The target was a DUF6894 family protein from an unclassified Bradyrhizobium, or possibly one domain of it. Its binding site spanned one face of a helix, neighbouring strands and nearby loops, and the binder was an antibody Fv. Every structure and binding effect described here was computed, not measured.

Target sequence: MILGHSFSMPHYHFELANGHRIPDPRGLHCKDNDDAIAKAHQIAHAMAFEVGETPRCLVVVDDEGNDLCKVPIAPAP

Starting antibody: VH: EVQLVESGGGLVQPGGSLRLSCAASGFTFSKYEMSWVRQAPGKGPEWVANIDTDGTIIHYVDSVKGRFTISRDNAKNSLYLQMNSLRAEDTAVYYCARDNLSTLSFDYWGQGTLVTVSS VL: DIQMTQSPSSLSASVGDRVTVTCRASEFVYDSLNWYQQKPGKAPKVLIYAASSLQSGVPSRFSGSGSGTDFTLTISSLQPEDFATYYCQQNLFFPSTFGQGTKLEIK

The predicted pose of the binder on its target:
Amino acid sequence: MILGHSFSMPHYHFELANGHRIPDPRGLHCKDNDDAIAKAHQIAHAMAFEVGETPRCLVVVDDEGNDLCKVPIAPAP
Amino acid sequence: EVQLVESGGGLVQPGGSLRLSCAASGFTFSKYEMSWVRQAPGKGPEWVANIDTDGTIIHYVDSVKGRFTISRDNAKNSLYLQMNSLRAEDTAVYYCARDNLSTLSFDYWGQGTLVTVSS
Amino acid sequence: DIQMTQSPSSLSASVGDRVTVTCRASEFVYDSLNWYQQKPGKAPKVLIYAASSLQSGVPSRFSGSGSGTDFTLTISSLQPEDFATYYCQQNLFFPSTFGQGTKLEIK
Repeated sequence: MILGHSFSMPHYHFELANGHRIPDPRGLHCKDNDDAIAKAHQIAHAMAFEVGETPRCLVVVDDEGNDLCKVPIAPAP
Repeated sequence: EVQLVESGGGLVQPGGSLRLSCAASGFTFSKYEMSWVRQAPGKGPEWVANIDTDGTIIHYVDSVKGRFTISRDNAKNSLYLQMNSLRAEDTAVYYCARDNLSTLSFDYWGQGTLVTVSS
Repeated sequence: DIQMTQSPSSLSASVGDRVTVTCRASEFVYDSLNWYQQKPGKAPKVLIYAASSLQSGVPSRFSGSGSGTDFTLTISSLQPEDFATYYCQQNLFFPSTFGQGTKLEIK
């Protein structure tokens, strides 16, 4: 008998908010909400050094479509 | 030069309704997320609701879900809060606040409008 | 919901004193912690965002520090106009939540 269990990682989307929401159709599989939020901070940090001074943040969205948090993308120093 | 001006507060009996308005000027209103924040006498602020730039993504604090409706009219530079089924614990000064997306702070607030819910 | 606990709830200090106020989040909020000043009869005004970044137009005697769960607001040399209530806020998670405030009285 095979129970058919997999520990599939939940799927998250990192949507950019910069005056409108830009979807992240591919997304990422993350261990849990904490892992997704940590990854969002890493992505936001990397994006802070890109050209573009428009205020923006990343929104972490779970696989049910709920907005979990907003992560700021600070302007480059 | 950024200005936010709330109106529509007043005295209302429990179970009643009020509609709050916030007139915005001095910035491009349609490019900012907006929140309502309330403050009961002697208490700290409590975030109530948030609305995104085009009005499609909305969040509420649980205590007001199903009773309050946030909305905006970008053509009129106005934010609204329809409050139904009011309770005594909704008594507060209600502020509209601009949410700065890159700092996630409320960088401008209105003067507030007082809502009193009392029998 | 994330609870924000400030201490002390009130304090008295003299002009020129160094004043420290603390804020503890019940869950990890990274650097998404703001400090507001509120004077009687006025709306709150942001002083510090992202834990340690000074808002434009705020005097440099104000500073913020900390990350994760434990945060501090410091006024390096207290001025008479600093009499106010100070609130911390996390705005990472929904619902956004504020502390209950620290009332600063000047001797």

Residues were numbered sequentially along each chain, without an antibody numbering scheme. Each variant was built on the best design so far, the incumbent, and compared with it.

Heavy-chain H59S shortened a CDR-H2 histidine that lay against target D67 and hydrogen-bonded to it. From what the model said, the replacement likely diminished binding greatly. No reliable bound arrangement emerged, perhaps because serine was too short to reach the aspartate.

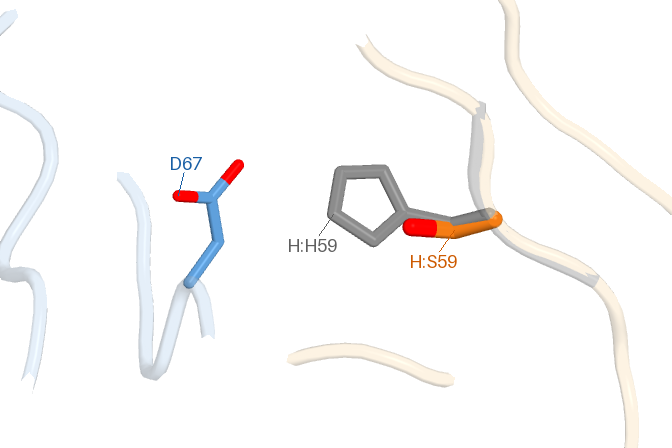
Heavy-chain H59S overlaid on the earlier pose beside target D67, with the old side chain gray, the new one orange and the target blue. The close-ups each come from a single predicted structure, whose polar contacts are dashed; only those that persist from model to model count as bonds in the text.

Heavy-chain L101I and S102G came together in CDR-H3, where the leucine touched target A17, P55 and R56, and the serine touched P55. Scored against the target, the variant showed a predicted gain in affinity and became the incumbent. Heavy-chain I101 kept only P55, but the G102 backbone hydrogen-bonded to target K70, and T103 settled against target C57 and P72. Heavy-chain D99 lost its salt bridge to K70, and L104 lost contact with target K70 and V71. Glycine's flexibility may have let the loop reseat, though neither replacement was tested alone.

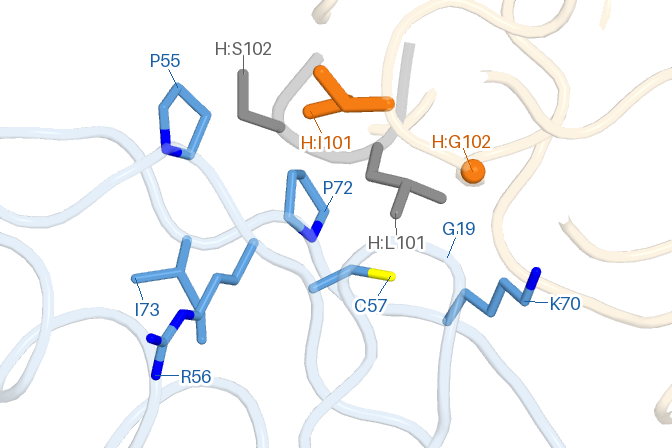
Heavy-chain L101I and S102G with target G19, P55, R56, C57, K70, P72 and I73.

Heavy-chain T103M altered the threonine resting on target C57 and P72, while light-chain Y30N removed a CDR-L1 ring lying against target I37 and H41. Swapped into the incumbent, the pair was predicted to impair binding severely. The model could not place this antibody with any certainty. Methionine may have crowded the strands, or asparagine may have covered too little of the helix.

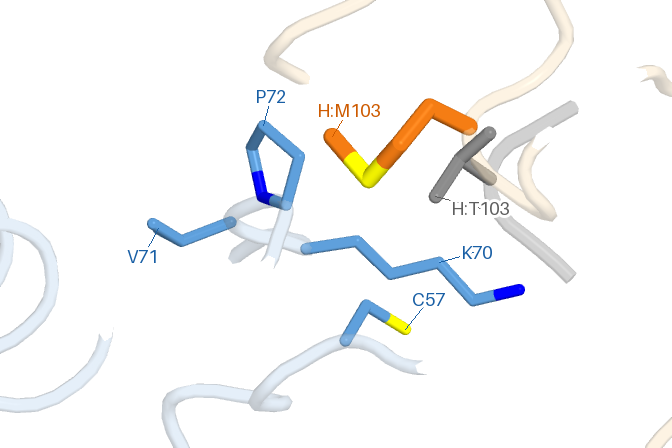
Heavy-chain T103M with target C57, K70, V71 and P72.

Light-chain Y30P changed the same tyrosine, alongside light-chain F94L in CDR-L3, where the phenylalanine touched target D67, C69 and K70. Against the incumbent, this variant was expected to bind much more weakly. It had no dependable pose to inspect. Proline lacks tyrosine's reach and constrains the backbone, but its effect could not be separated from the leucine's.

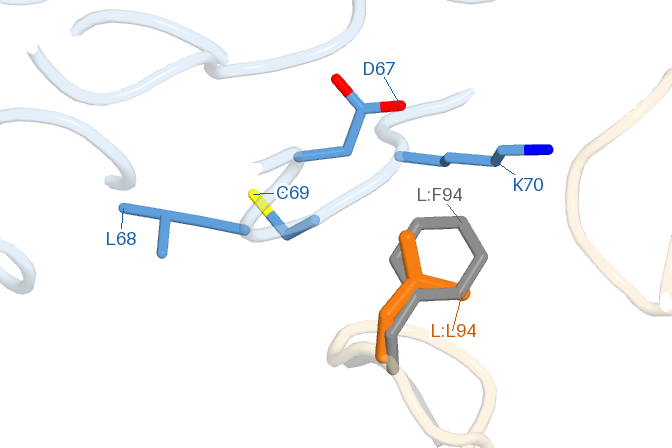
Light-chain F94L with target D67, L68, C69 and K70.

Light-chain L92I and F93L changed neighbours in CDR-L3. The leucine touched target H41 and C69 and made a backbone-to-backbone hydrogen bond with K70, while the phenylalanine leaned on target I37. Following these replacements, the modelled complex showed sharply impaired binding, and its geometry was uncertain. Both positions stayed hydrophobic, so shape may have mattered: isoleucine branches closer to the backbone, and leucine lacks a flat ring.

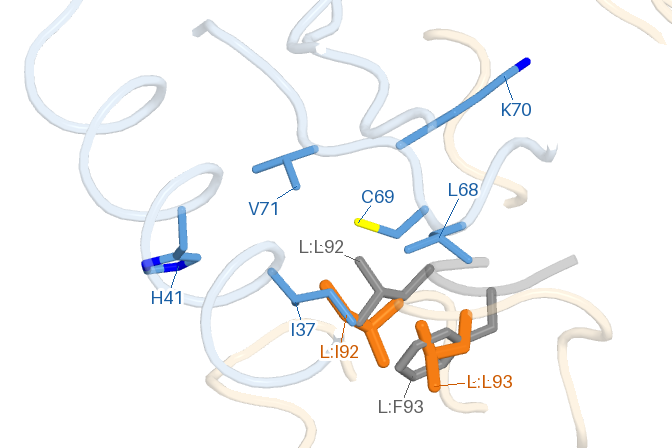
Light-chain L92I and F93L with target I37, H41, L68, C69, K70 and V71.

Heavy-chain D52E lengthened an aspartate that only grazed target G19, and light-chain Y30R put arginine where tyrosine met target I37 and H41. The model suggested that the pair likely diminished binding. Heavy-chain E52 formed salt bridges with target R21 and K70, but also approached the negatively charged D67. Light-chain R30 hydrogen-bonded to H41 but gave up I37, while light-chain L92 lost H41 and F94 lost target C69. Repulsion and lost hydrophobic contact may have outweighed the new polar bonds.

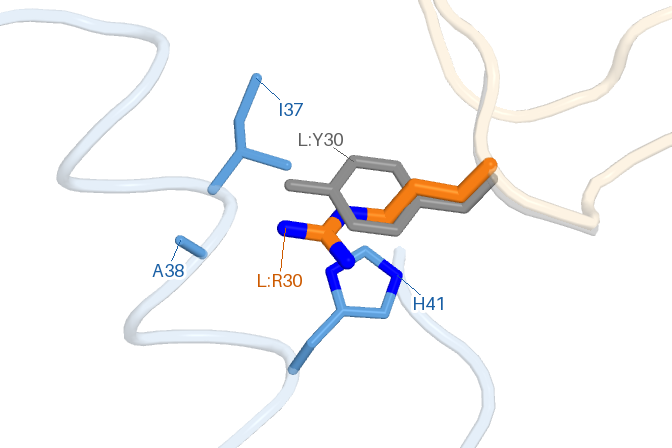
Light-chain Y30R with target I37, A38 and H41.

Heavy-chain D54L replaced an aspartate that just brushed target H20, and heavy-chain L104M replaced a leucine with no lasting target contact. Scored against the target, this variant gave a computed gain in affinity and took over as incumbent. Heavy-chain L54 now rested against H20, while M104 remained uninvolved. A nonpolar side chain against the histidine ring was a plausible cause, though an indirect contribution from methionine could not be excluded.

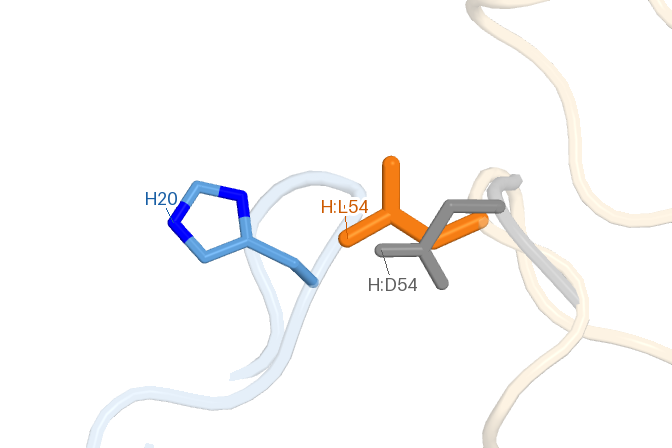
Heavy-chain D54L with target H20.

Light-chain L92H and F93M revisited the leucine beside target H41, C69 and K70 and the phenylalanine on I37. Introduced into the incumbent, they were predicted to weaken binding drastically. No trustworthy complex resulted. As with light-chain L92I and F93L, both the leucine and the ring had gone, suggesting that at least one was hard to replace.

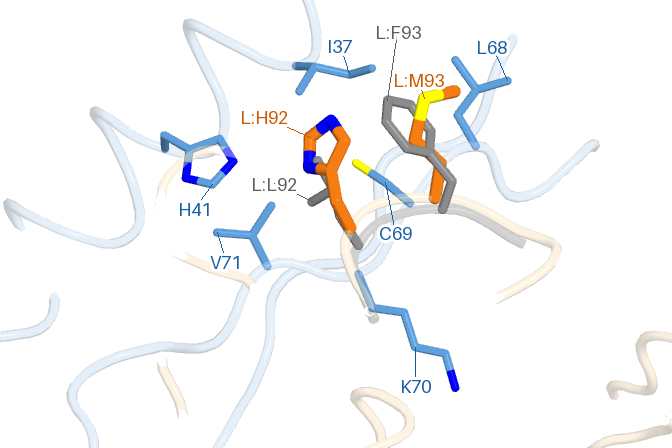
Light-chain L92H and F93M with target I37, H41, L68, C69, K70 and V71.

Light-chain F94I, on its own, replaced the ring touching target D67, C69 and K70. Set against the incumbent, the variant was predicted to bind tighter, and it was carried forward. Isoleucine kept D67 and K70, let go of C69 and gained a backbone-to-backbone hydrogen bond with target L68. On the heavy chain, T53 gained a similar bond with target G19, I101 reached P72 and T103 reached K70. The compact, branched side chain, common in strands, may have helped CDR-L3 align with the target's strand.

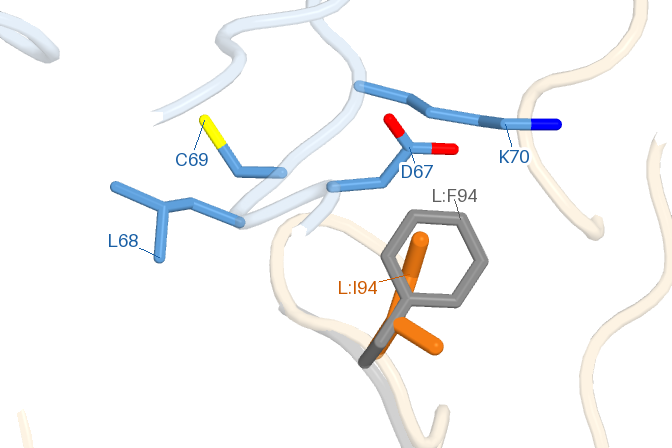
Light-chain F94I with target D67, L68, C69 and K70.

Heavy-chain I57L changed the residue against target R21, and light-chain I94M changed the new isoleucine beside target D67, L68 and K70. Following the replacements, the complex showed greatly impaired predicted binding. Heavy-chain L57 still touched R21, and light-chain M94 kept K70 and the L68 bond, losing only D67. Both positions had lost branching next to the backbone, but the contacts did little to explain so large a drop.

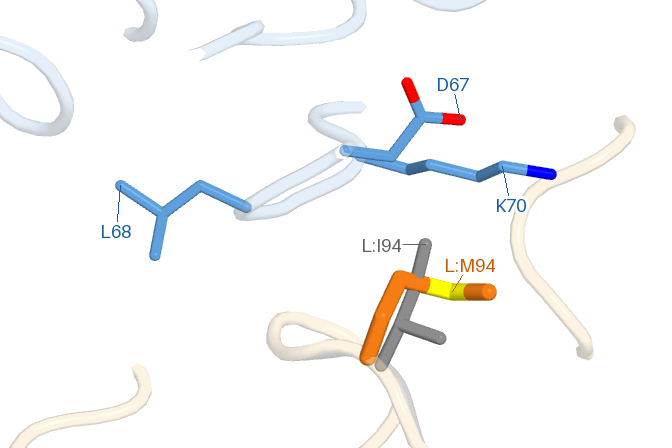
Light-chain I94M with target D67, L68 and K70.

Heavy-chain T53P replaced a threonine that touched target G19 and hydrogen-bonded to its backbone, while light-chain F93Y added a hydroxyl to the ring on target I37. According to the model, the pair likely enhanced binding, so it became the incumbent. Proline stayed against G19 without the hydrogen bonds, and tyrosine touched target L68 as well as I37. A stiffer CDR-H2 or the ring's wider coverage could have been responsible.

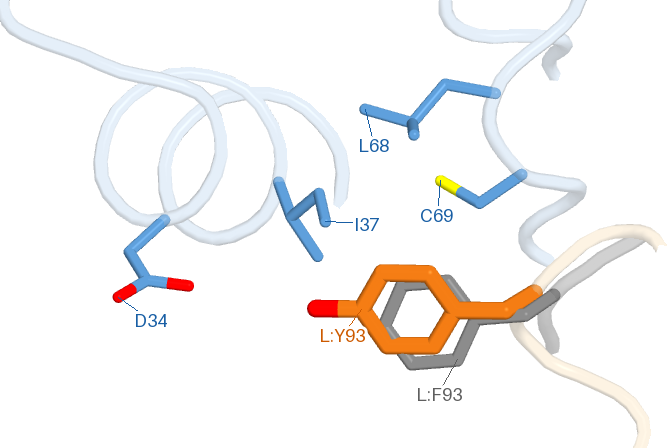
Light-chain F93Y with target D34, I37, L68 and C69.

Heavy-chain D99E extended an aspartate that no longer had a steady partner, and heavy-chain G102K replaced the glycine whose backbone bonded to target K70. Scored against the target, the variant showed a large computed loss in affinity. Heavy-chain E99 made a salt bridge with K70, but K102 lost the backbone bond and only skimmed target P55 and P72. Heavy-chain T103 left target C57 and P72, while M104 moved onto K70 and P72. The loop had apparently shifted, at a cost the salt bridge did not repay.

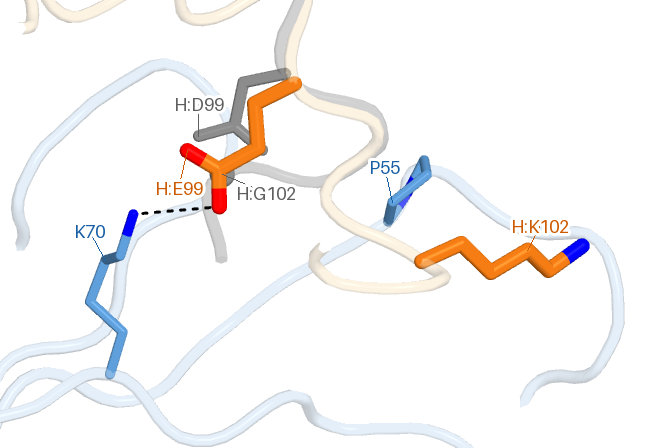
Heavy-chain D99E and G102K with target P55 and K70, the old binder overlaid on the new pose.

Heavy-chain T103G removed the side chain touching target C57, K70 and P72, and light-chain S32I enlarged a serine that lightly met P72. Swapped into the incumbent, these replacements were expected to impair binding heavily. Light-chain I32 pressed against P72, but heavy-chain G103 held nothing, I101 lost P72 and G102 lost its K70 bond. Light-chain I94 also left K70. Either the missing threonine or the added bulk could have unsettled CDR-H3.

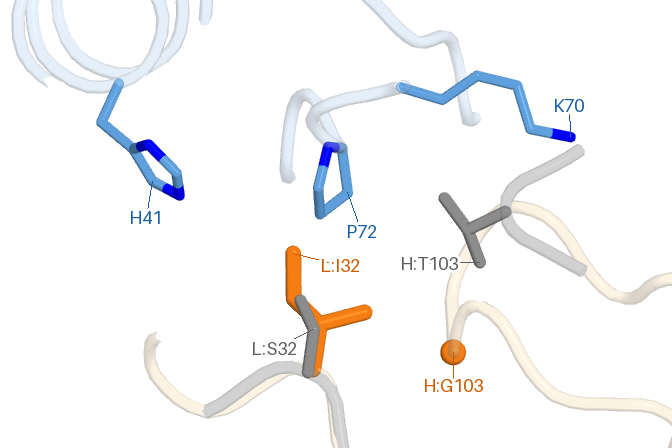
Heavy-chain T103G and light-chain S32I with target H41, K70 and P72, the old binder overlaid on the new pose.

Light-chain D31E lengthened an aspartate with no persistent target contact. The variant and the incumbent were predicted to bind about equally, and the incumbent stayed. Glutamate found no partner either, which probably explained why the extra length mattered so little.

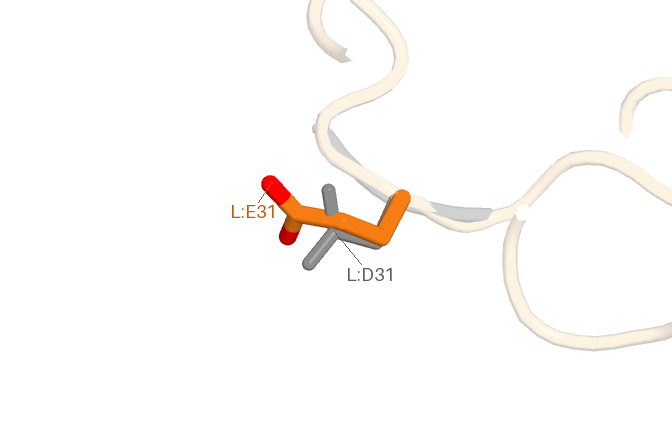
Light-chain D31E, with no target residue near enough to draw.

Light-chain S32I was then tried alone, replacing the serine at the edge of target P72. Following this replacement, the modelled complex showed much poorer binding. Isoleucine again met P72, while heavy-chain I101 lost that contact, G102 lost its bond to target K70 and P53 left target G19. Light-chain E27 also approached the like-charged target D34. Bulk here was enough to do harm, probably by displacing better contacts.

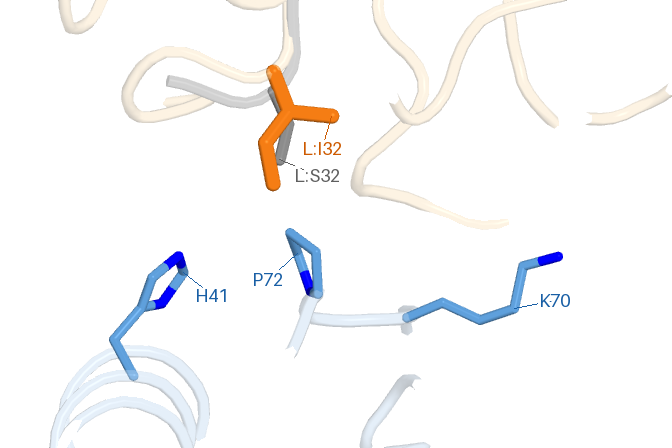
Light-chain S32I with target H41, K70 and P72.

Heavy-chain G102K and T103G together changed the glycine bonded to target K70 and the threonine against C57, K70 and P72. From what the model said, they likely diminished binding greatly. Neither new residue held a steady contact, and heavy-chain I101 lost P72 while P53 lost target G19. New contacts elsewhere, including heavy-chain M104 with P72, apparently could not make up for the loop tip's lost grip.

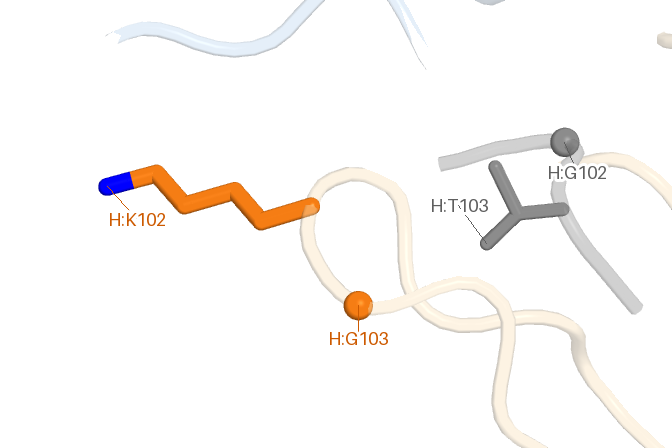
Heavy-chain G102K and T103G, the old binder overlaid on the new pose, with no target residue near enough to draw.

The best design overall was the incumbent established by heavy-chain T53P and light-chain F93Y. It also carried heavy-chain D54L, L101I, S102G and L104M, and light-chain F94I. It was predicted to bind far better than the starting antibody, with a confidently modelled interface.

Final antibody: VH: EVQLVESGGGLVQPGGSLRLSCAASGFTFSKYEMSWVRQAPGKGPEWVANIDPLGTIIHYVDSVKGRFTISRDNAKNSLYLQMNSLRAEDTAVYYCARDNIGTMSFDYWGQGTLVTVSS VL: DIQMTQSPSSLSASVGDRVTVTCRASEFVYDSLNWYQQKPGKAPKVLIYAASSLQSGVPSRFSGSGSGTDFTLTISSLQPEDFATYYCQQNLYIPSTFGQGTKLEIK

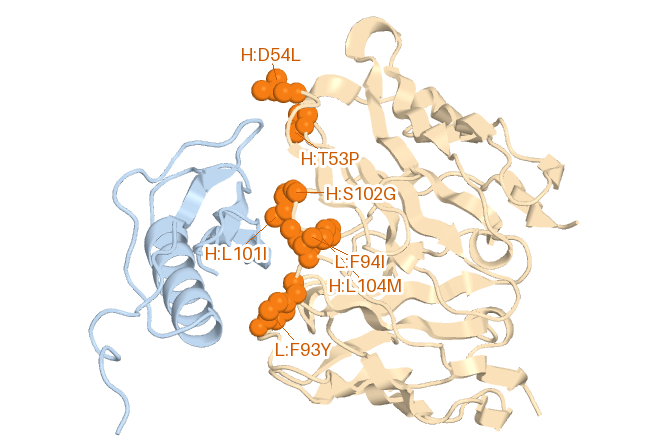
The final complex, with the target pale blue, the binder pale orange and side chains differing from the start shown as orange spheres.

The predictions favored a binder organized around the target's D67 to P72 stretch. Target K70 took a salt bridge from heavy-chain E33 and hydrogen bonds from the backbones of heavy-chain G102 and light-chain L92. Heavy-chain H59 supplied a hydrogen bond to target D67, and isoleucine at light-chain 94 suited backbone pairing with L68. At the CDR-H3 tip, the favored pattern was heavy-chain I101, G102 and T103, a flexible glycine between two compact, branched side chains covering target P55, C57 and P72. Around target I37 and H41, the better designs kept aromatic rings at light-chain 30 and 93, with leucine at 92. Heavy-chain P53 and I57 offered nonpolar surfaces to target G19 and R21, although much of this evidence came from paired replacements.

The clearest things to avoid were shortening heavy-chain H59 to serine and crowding light-chain 32 with isoleucine. Every variant that lost light-chain Y30 or L92, or heavy-chain G102 or T103, also fared worse in the model. Extra salt bridges to target K70 did not rescue variants that gave up existing contacts, so the predictions favored a close fit with intact backbone bonds over added charge.